# Mutating a minibinder against an Hsp20 protein

The binder covers a surface where helices, beta strands and loops meet on an Hsp20/alpha crystallin family protein from a Nitrospirota bacterium. It is a 65-residue minibinder built around two helices. The structures and the effects on binding described here are a model's presumably reasonable guesses, and none is a measurement.

Target sequence: MKARKGIGKDLSSFHERGNRLFEDVLSHSGLVCNEAVSWYPRVDVYEMEEGFVVKAELPGITDRDLEIKVEDNILVLKGYRMLYSEATKRTGLYHRLECSCGFFQRSFLLPDTVDKERIKATIKDGVLTLVLPKKEVRVTQISIE

Starting binder: HPPPGTPAYRRLMLQRRLRRSIAEYRALSRRIRASGDRELIRDLEDDRFIVRAVIRVIRQILAAQ

Modelled complex:
Amino acid sequence: MKARKGIGKDLSSFHERGNRLFEDVLSHSGLVCNEAVSWYPRVDVYEMEEGFVVKAELPGITDRDLEIKVEDNILVLKGYRMLYSEATKRTGLYHRLECSCGFFQRSFLLPDTVDKERIKATIKDGVLTLVLPKKEVRVTQISIE
Amino acid sequence: HPPPGTPAYRRLMLQRRLRRSIAEYRALSRRIRASGDRELIRDLEDDRFIVRAVIRVIRQILAAQ
């Protein structure tokens, strides 16, 4: 028996659709955001005795810009980042524009040992931390006689 | 109508885009409620999330003017 992967539709479709829609808005606003169509936030995943920890580098992201969900044992992180600068607002001139913006999605397969009802998420200093506890192991002692 | 390339023209185009995006959000919400197909619902929810983000960005731009 193999676990079903829930990502056959693909990650690139979401951020491509999102960035295409943003392009129309940006062309009419005077804003510039064309650094990377494939913004790919960096993520570390650790395993500890009591669970897993996911850390994602998401500078400039608040919880309003982020959606975190679990579907079919797939952890899905999706969101967007749009940096609005005073230089653009005040008719400034960009000399270099390299910071990534636009939509992103990352997905991770979760082992069945994760207690999906106790997942906790915090974002601080541009780092998202997800704590994914393992299910409690239940041991039943069986008496003889 | 303001001439193209002016700030007033850009504001008008953003306001029109905002109205269209709000209508699209509502249409997506109706389709999600009407569908029993989980894969279609997932695609529609992704599109709705994107449209919501567009609405928020347009509102931020307009508020800064």

Each trial mutates the best binder so far, called the parent, and is compared with it.

## 1. What comes of R to K at position 42 and V to L at position 57?

Computed binding goes up. Both positions lie in the binder's second helix. Valine 57 touches the target's F22 and M82, while the longer leucine also reaches V25, L26 and Y84, plausibly filling this hydrophobic patch better. At 42, arginine's salt bridges to the target's E71 and D72 give way to a simple contact with E71. The trial cannot divide the credit, and both mutations are carried forward.

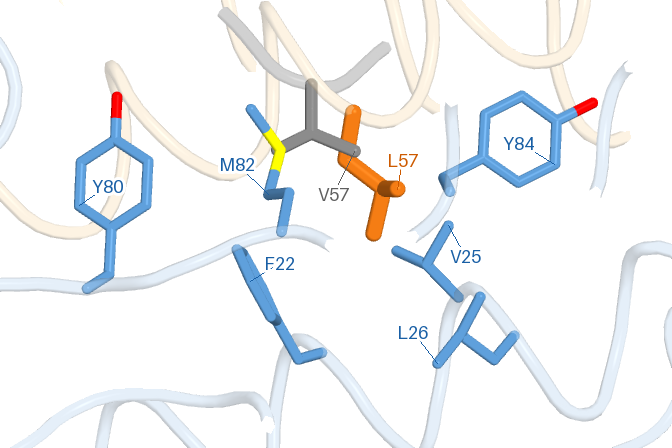
V to L at position 57 among the target's F22, V25, L26 and M82, with the old side chain gray, the new one orange and target residues blue. The close-ups each come from a single predicted structure, whose polar contacts are dashed; the text follows the consensus of the predictions, so the two can differ.

## 2. What about F to K at position 49 and I to D at position 50?

Computed binding goes down sharply, and the model cannot place the binder reliably. In the parent's second helix, F49 rests against the target's F14, G79, Y80 and F103, and I50 against F14, R17, G18 and F103. Charged groups would give up water here with little in return, a likely reason for the drop.

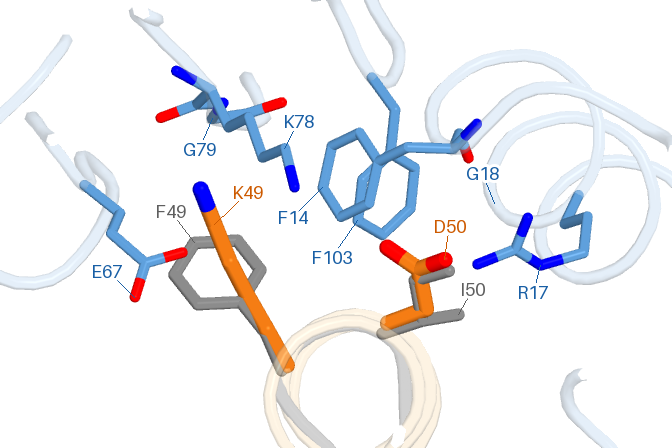
F to K at position 49 and I to D at position 50, laid onto the parent's pose near the target's F14, R17 and F103.

## 3. How does the binder fare with R to Q at position 17 and A to E at position 53?

Computed binding goes far down, with no dependable pose. The binder's R17, in its first helix, forms a salt bridge with the target's D24 that neutral glutamine cannot reproduce. Its A53, in the second helix, faces the target's F22, Y80 and F103, aromatic surroundings ill suited to glutamate. Either mutation could be responsible.

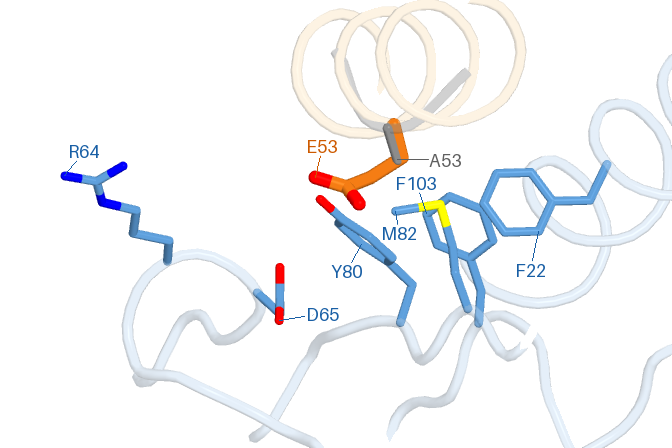
A to E at position 53, laid onto the parent's pose beside the target's F22, Y80 and F103.

## 4. What does D to N at position 47 do?

It sends computed binding steeply down and leaves the binder's placement uncertain. The parent's D47 makes a salt bridge with the target's R17. Asparagine has nearly the same shape but no charge, so this lone mutation suggests that the negative charge matters.

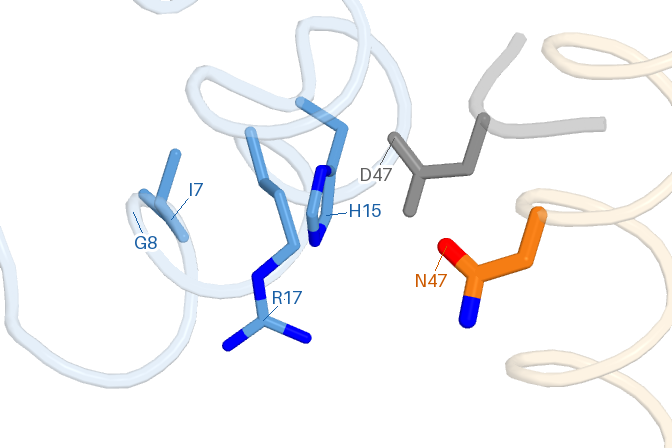
D to N at position 47, with the target's I7, G8, H15 and R17.

## 5. What follows from A to G at position 53, R to Q at position 56 and Q to M at position 60?

Computed binding goes up by a large margin. Glycine 53 only grazes the target's F22, Y80, M82 and F103, where alanine leans on the aromatic rings. Glutamine 56 gives up arginine's salt bridge to the target's D65 but keeps the hydrogen bond to Y80 and the contact with M82. Position 60 trades the target's Y84 for T88.

Less bulk may let the second helix settle more comfortably, though the contacts offer no clear explanation and no mutation is isolated. All three enter the parent.

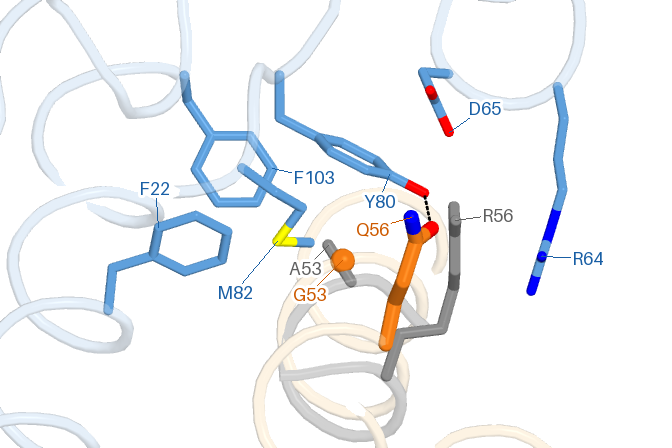
A to G at position 53 and R to Q at position 56, near the target's F22, D65, Y80 and M82.

## 6. What happens with G to I at position 53?

Computed binding goes down a long way. Isoleucine contacts the target's Y80 and F103, but the binder's V54 loses the target's F22, and its Q56 loses the hydrogen bond to Y80. A branched side chain seems to wedge the surfaces apart, so even a hydrophobic residue can be too large for this aromatic spot.

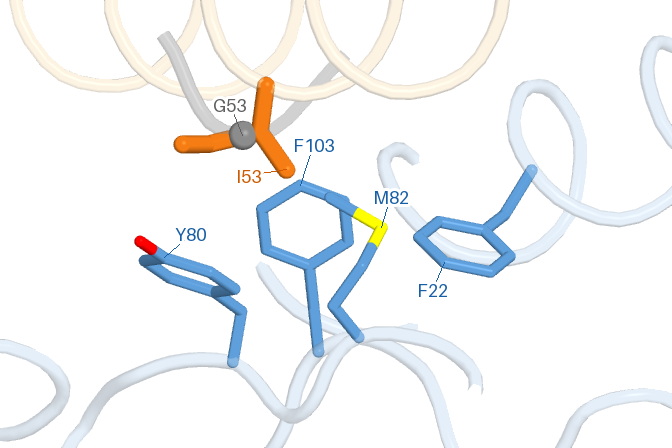
G to I at position 53, facing the target's F22, Y80, M82 and F103.

## 7. What is the effect of F to Y at position 49, Q to Y at position 56 and L to Q at position 57?

Computed binding goes down heavily, and no trustworthy complex emerges. Tyrosine 49 adds a hydroxyl where the parent's phenylalanine fits against the target's F14 and strand residues L66, E67 and K78 to Y80. Tyrosine 56 replaces a slim hydrogen-bond partner of the target's Y80 with a ring, and glutamine 57 brings a polar amide to the hydrophobic patch. Each is a plausible cause.

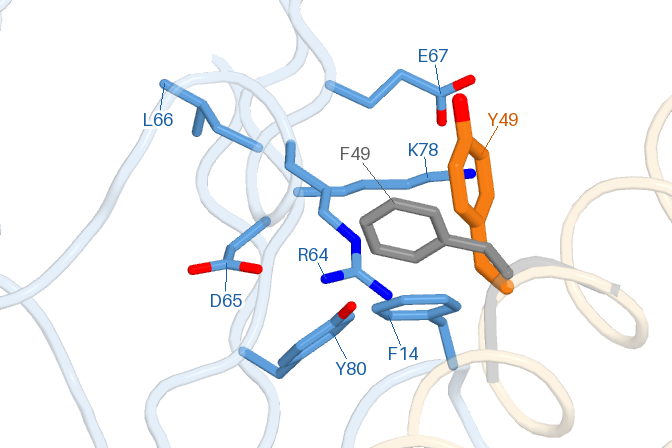
F to Y at position 49, laid onto the parent's pose near the target's F14, L66, E67 and Y80.

## 8. How does I to M at position 61 turn out?

Computed binding goes down. Late in the second helix, isoleucine touches the target's S29 and L31, whereas methionine keeps S29 and swaps L31 for V25 and L26. The binder's R10 and L14 also lose their respective contacts with the target's G30 and S29. Although the binder's D43 gains a salt bridge to the target's R4, the compact, branched isoleucine appears to seat this end better.

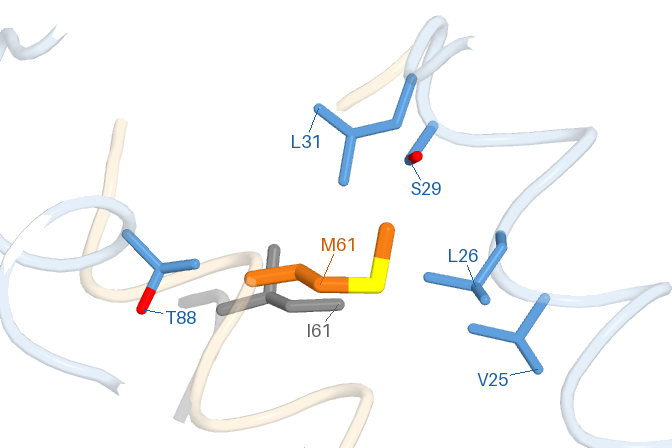
I to M at position 61, beside the target's V25, L26, S29 and L31.

## 9. What if R goes to I at position 17 and L to Y at position 57?

A large step down in computed binding follows, without a reliable pose. Isoleucine 17 might preserve arginine's contact with the target's V25, but cannot form its salt bridge to D24. Tyrosine 57 may be too bulky for leucine's place among the target's F22, V25, L26 and M82. The two effects cannot be separated.

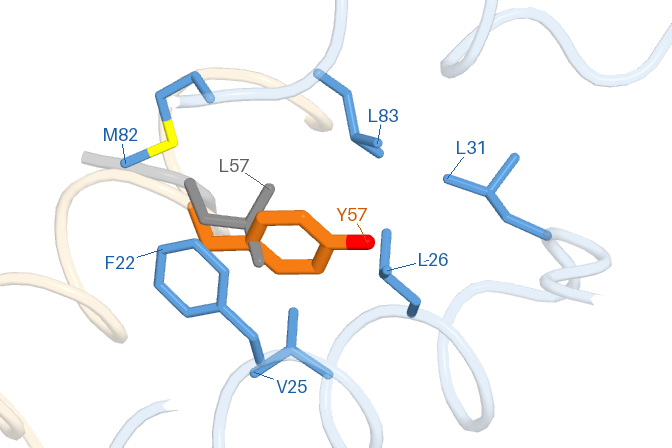
L to Y at position 57, laid onto the parent's pose among the target's F22, V25, L26 and M82.

## 10. What results from H to G at position 1, Q to R at position 56 and L to V at position 57?

Computed binding goes far down. Position 1 has no lasting target contact with either residue, and the other mutations restore starting residues. Arginine 56 regains the salt bridge to the target's D65 but sits near the like charge of R64, while valine 57 loses the target's V25 and L26. Repulsion and thinner packing could both outweigh the added salt bridge.

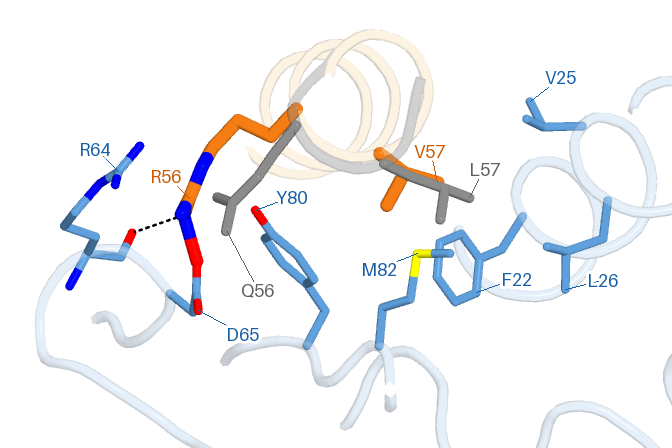
Q to R at position 56 and L to V at position 57, with the target's F22, V25, L26, R64 and D65.

## 11. What do R to Y at position 10 and L to T at position 14 bring?

Computed binding stays about level, so the parent is unchanged. Tyrosine 10 retains arginine's contacts with the target's S29 and G30 and adds R90. Threonine 14 forms a hydrogen bond to the target's S29, which leucine merely touches. This stretch of the first helix apparently allows some variety.

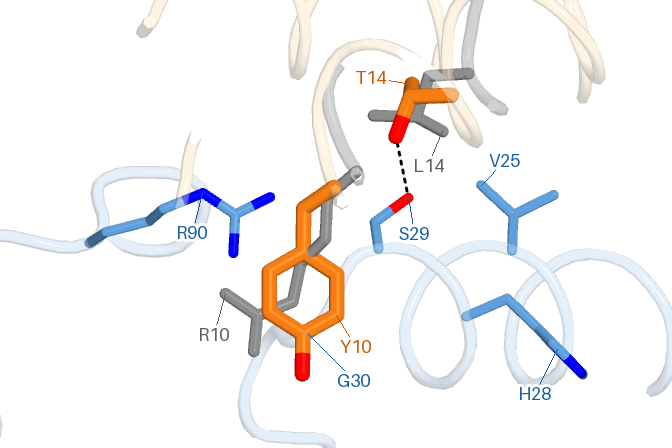
R to Y at position 10 and L to T at position 14, near the target's S29, G30 and R90.

## 12. What about E to Q at position 39, D to F at position 46 and F to L at position 49?

Computed binding goes down steeply, and the model is unsure where the binder sits. The parent's E39 has no regular partner on the target. Its D46 touches the target's F14 and bridges to K78, though it lies close to the negative E67. Phenylalanine would remove the attraction along with the repulsion, and leucine 49 lacks the broad ring that lies against the target's strands. Either loss could contribute.

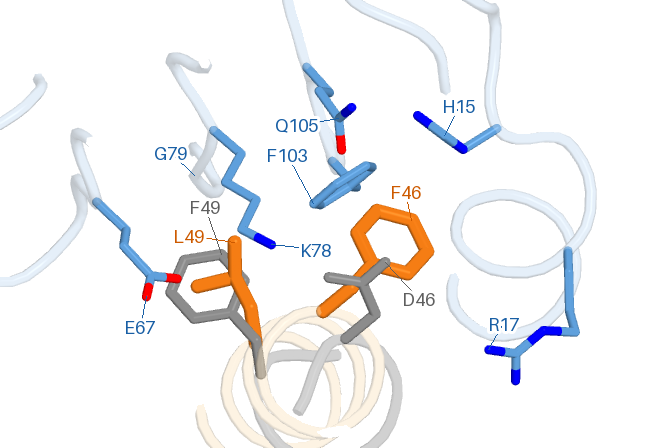
D to F at position 46 and F to L at position 49, with the target's E67, K78, G79 and F103.

## 13. How do R to K at position 10 and R to Q at position 17 fare?

They take computed binding far down. Lysine 10 only brushes the target's H28, S29 and G30, where arginine rests on the latter two. Glutamine 17 loses the salt bridge to the target's D24 and scarcely reaches V25 and H28. The first helix seems to lose its grip. Trials 3 and 9 also make the binder's R17 a suspect, but it is never mutated alone.

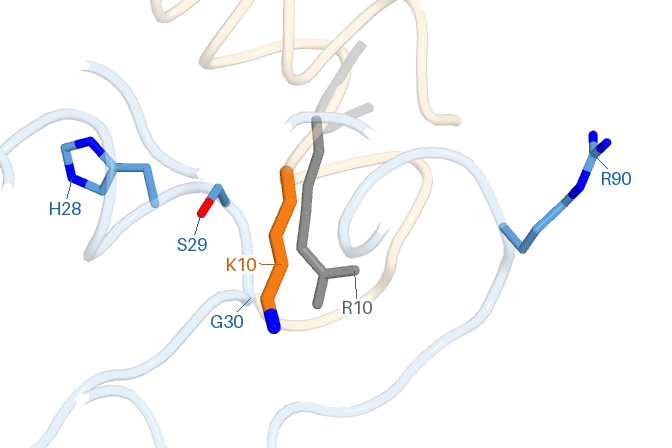
R to K at position 10, beside the target's H28, S29, G30 and R90.

## 14. What comes of E to D at position 45, F to L at position 49 and M to S at position 60?

Computed binding goes down greatly, with no credible pose. All three side chains shrink. Aspartate 45 may fall short of the target's K69, which forms a salt bridge with the parent's glutamate. Leucine 49 again removes the aromatic ring, and serine 60 may not reach methionine's partner, the target's T88. Their separate costs are unknown.

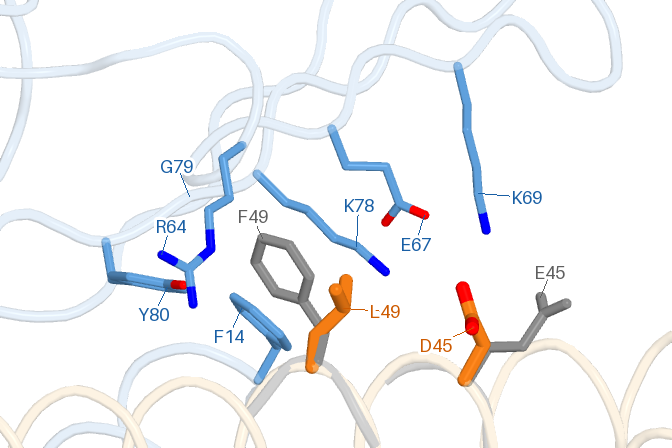
E to D at position 45 and F to L at position 49, laid onto the parent's pose near the target's F14, K69 and Y80.

## 15. What happens with D to S at position 47, F to Y at position 49 and I to V at position 58?

Computed binding goes sharply down. Serine 47 makes only a hydrogen bond to the target's R17 in place of the salt bridge, while valine 58 keeps isoleucine's contact with V25. Tyrosine 49 still touches the target's F14, but leaves phenylalanine's strand site for L109, P111 and D112, with hydrogen bonds to N73 and the backbone of L110 and D112. These different partners suggest a rearranged complex, whose new bonds do not make up for what is lost.

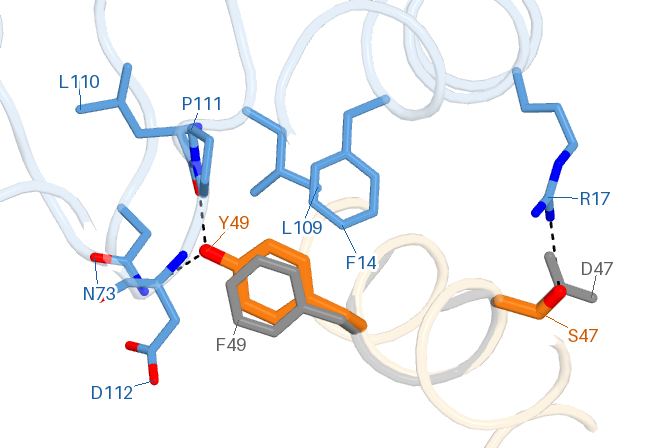
D to S at position 47 and F to Y at position 49, with the old binder laid onto the new pose near the target's F14, R17, N73 and D112.

## 16. What does Q to N at position 65 do?

Computed binding goes up, and the mutation joins the parent. At the binder's C terminus, glutamine simply touches the target's R90. Asparagine keeps that contact and adds hydrogen bonds to the backbone of the target's T88 and R90. The shorter side chain probably places the residue at a better distance for these bonds.

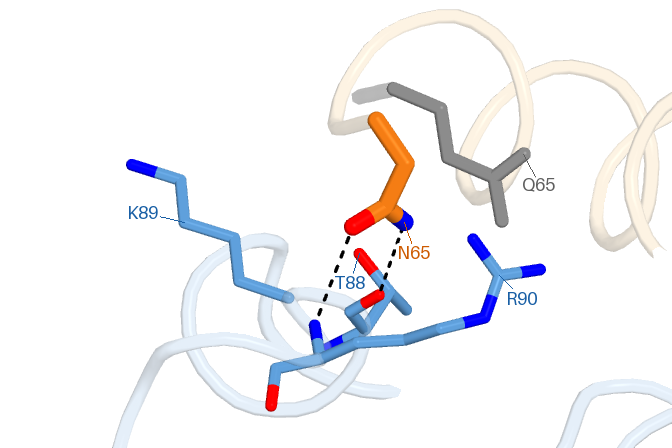
Q to N at position 65, next to the target's T88, K89 and R90.

## 17. What is the effect of K to R at position 42?

Computed binding goes down, so lysine stays. Both residues form a salt bridge with the target's E71, and arginine also lies against it, so the local contacts do not explain the decline. Farther away, the binder's I61 and N65 lose their contact and hydrogen bond, respectively, with the target's T88, which may reflect a small shift in pose.

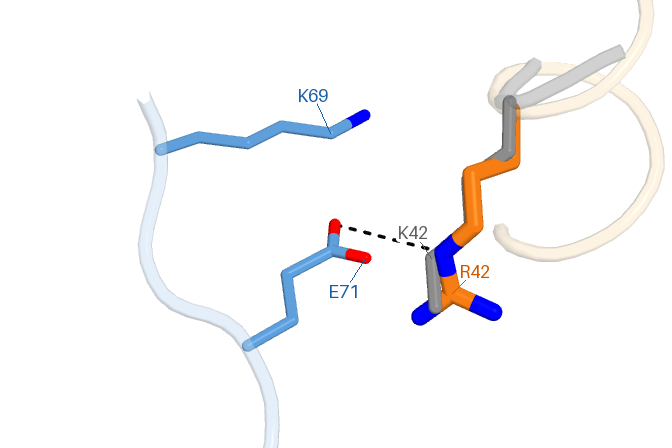
K to R at position 42, with the target's K69 and E71.

## 18. What follows from Y to R at position 25, K to R at position 42 and R to K at position 52?

Computed binding holds roughly steady, and the parent is kept. Position 25, in the first helix, has no consistent target contact before or after. Arginine 42 again bridges to the target's E71, and lysine 52 preserves arginine's hydrogen bond to the backbone of the target's R64. The contacts do not reveal why arginine 42 costs something alone but no net loss appears in this company.

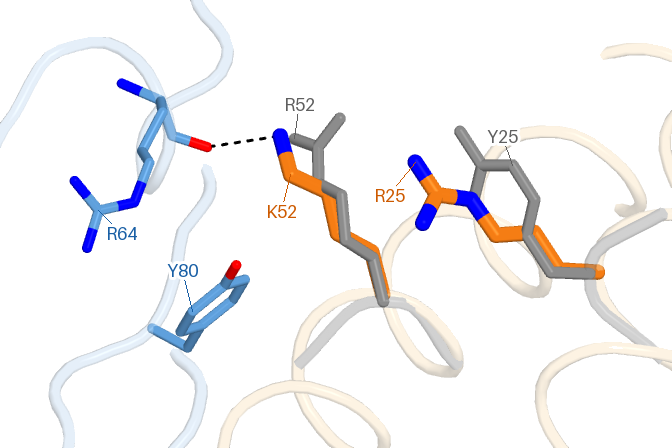
Y to R at position 25 and R to K at position 52, with the target's R64 and Y80.

## What does this target want from a binder?

The best design is the one from trial 16, combining the mutations of trials 1, 5 and 16. Its computed binding is far above that of the start, and its interface is predicted with confidence.

Final binder: HPPPGTPAYRRLMLQRRLRRSIAEYRALSRRIRASGDRELIKDLEDDRFIVRGVIQLIRMILAAN

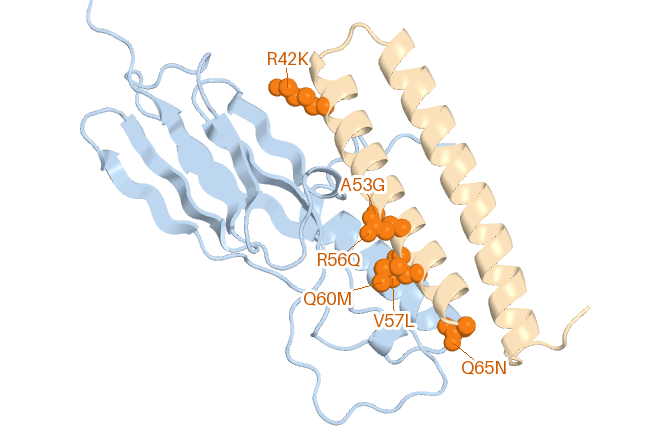
The whole final complex, with the target pale blue, the binder pale orange and side chains that differ from the start as orange spheres.

The predictions favor a hydrophobic face along the binder's second helix. F49 and I50 cover the area around the target's F14, with the aromatic ring lying against the strands. V54, L57 and I58 meet the target's helix from L21 to L26, and a branched I61 reaches S29 and L31. Position 53 appears to need a very small residue, with glycine in the best design, near a neutral Q56 that hydrogen-bonds to the target's Y80 and an M60 that touches M82.

Around this face, the predictions favor complementary charges. The clearest case is the binder's D47 opposite the target's R17. The binder's R17, E45 and D46 pair with the target's D24, K69 and K78, respectively, though none is tested alone. Lysine is modestly preferred to arginine at 42, opposite the target's E71, and asparagine at 65 supplies hydrogen bonds to the target's backbone.

The predictions argue against removing the charge at 47, adding bulk at 53 or using methionine at 61. On the weaker evidence of combined mutations, they also discourage replacing the binder's R17 or F49, putting a charge at 50, or making 57 polar, smaller or aromatic.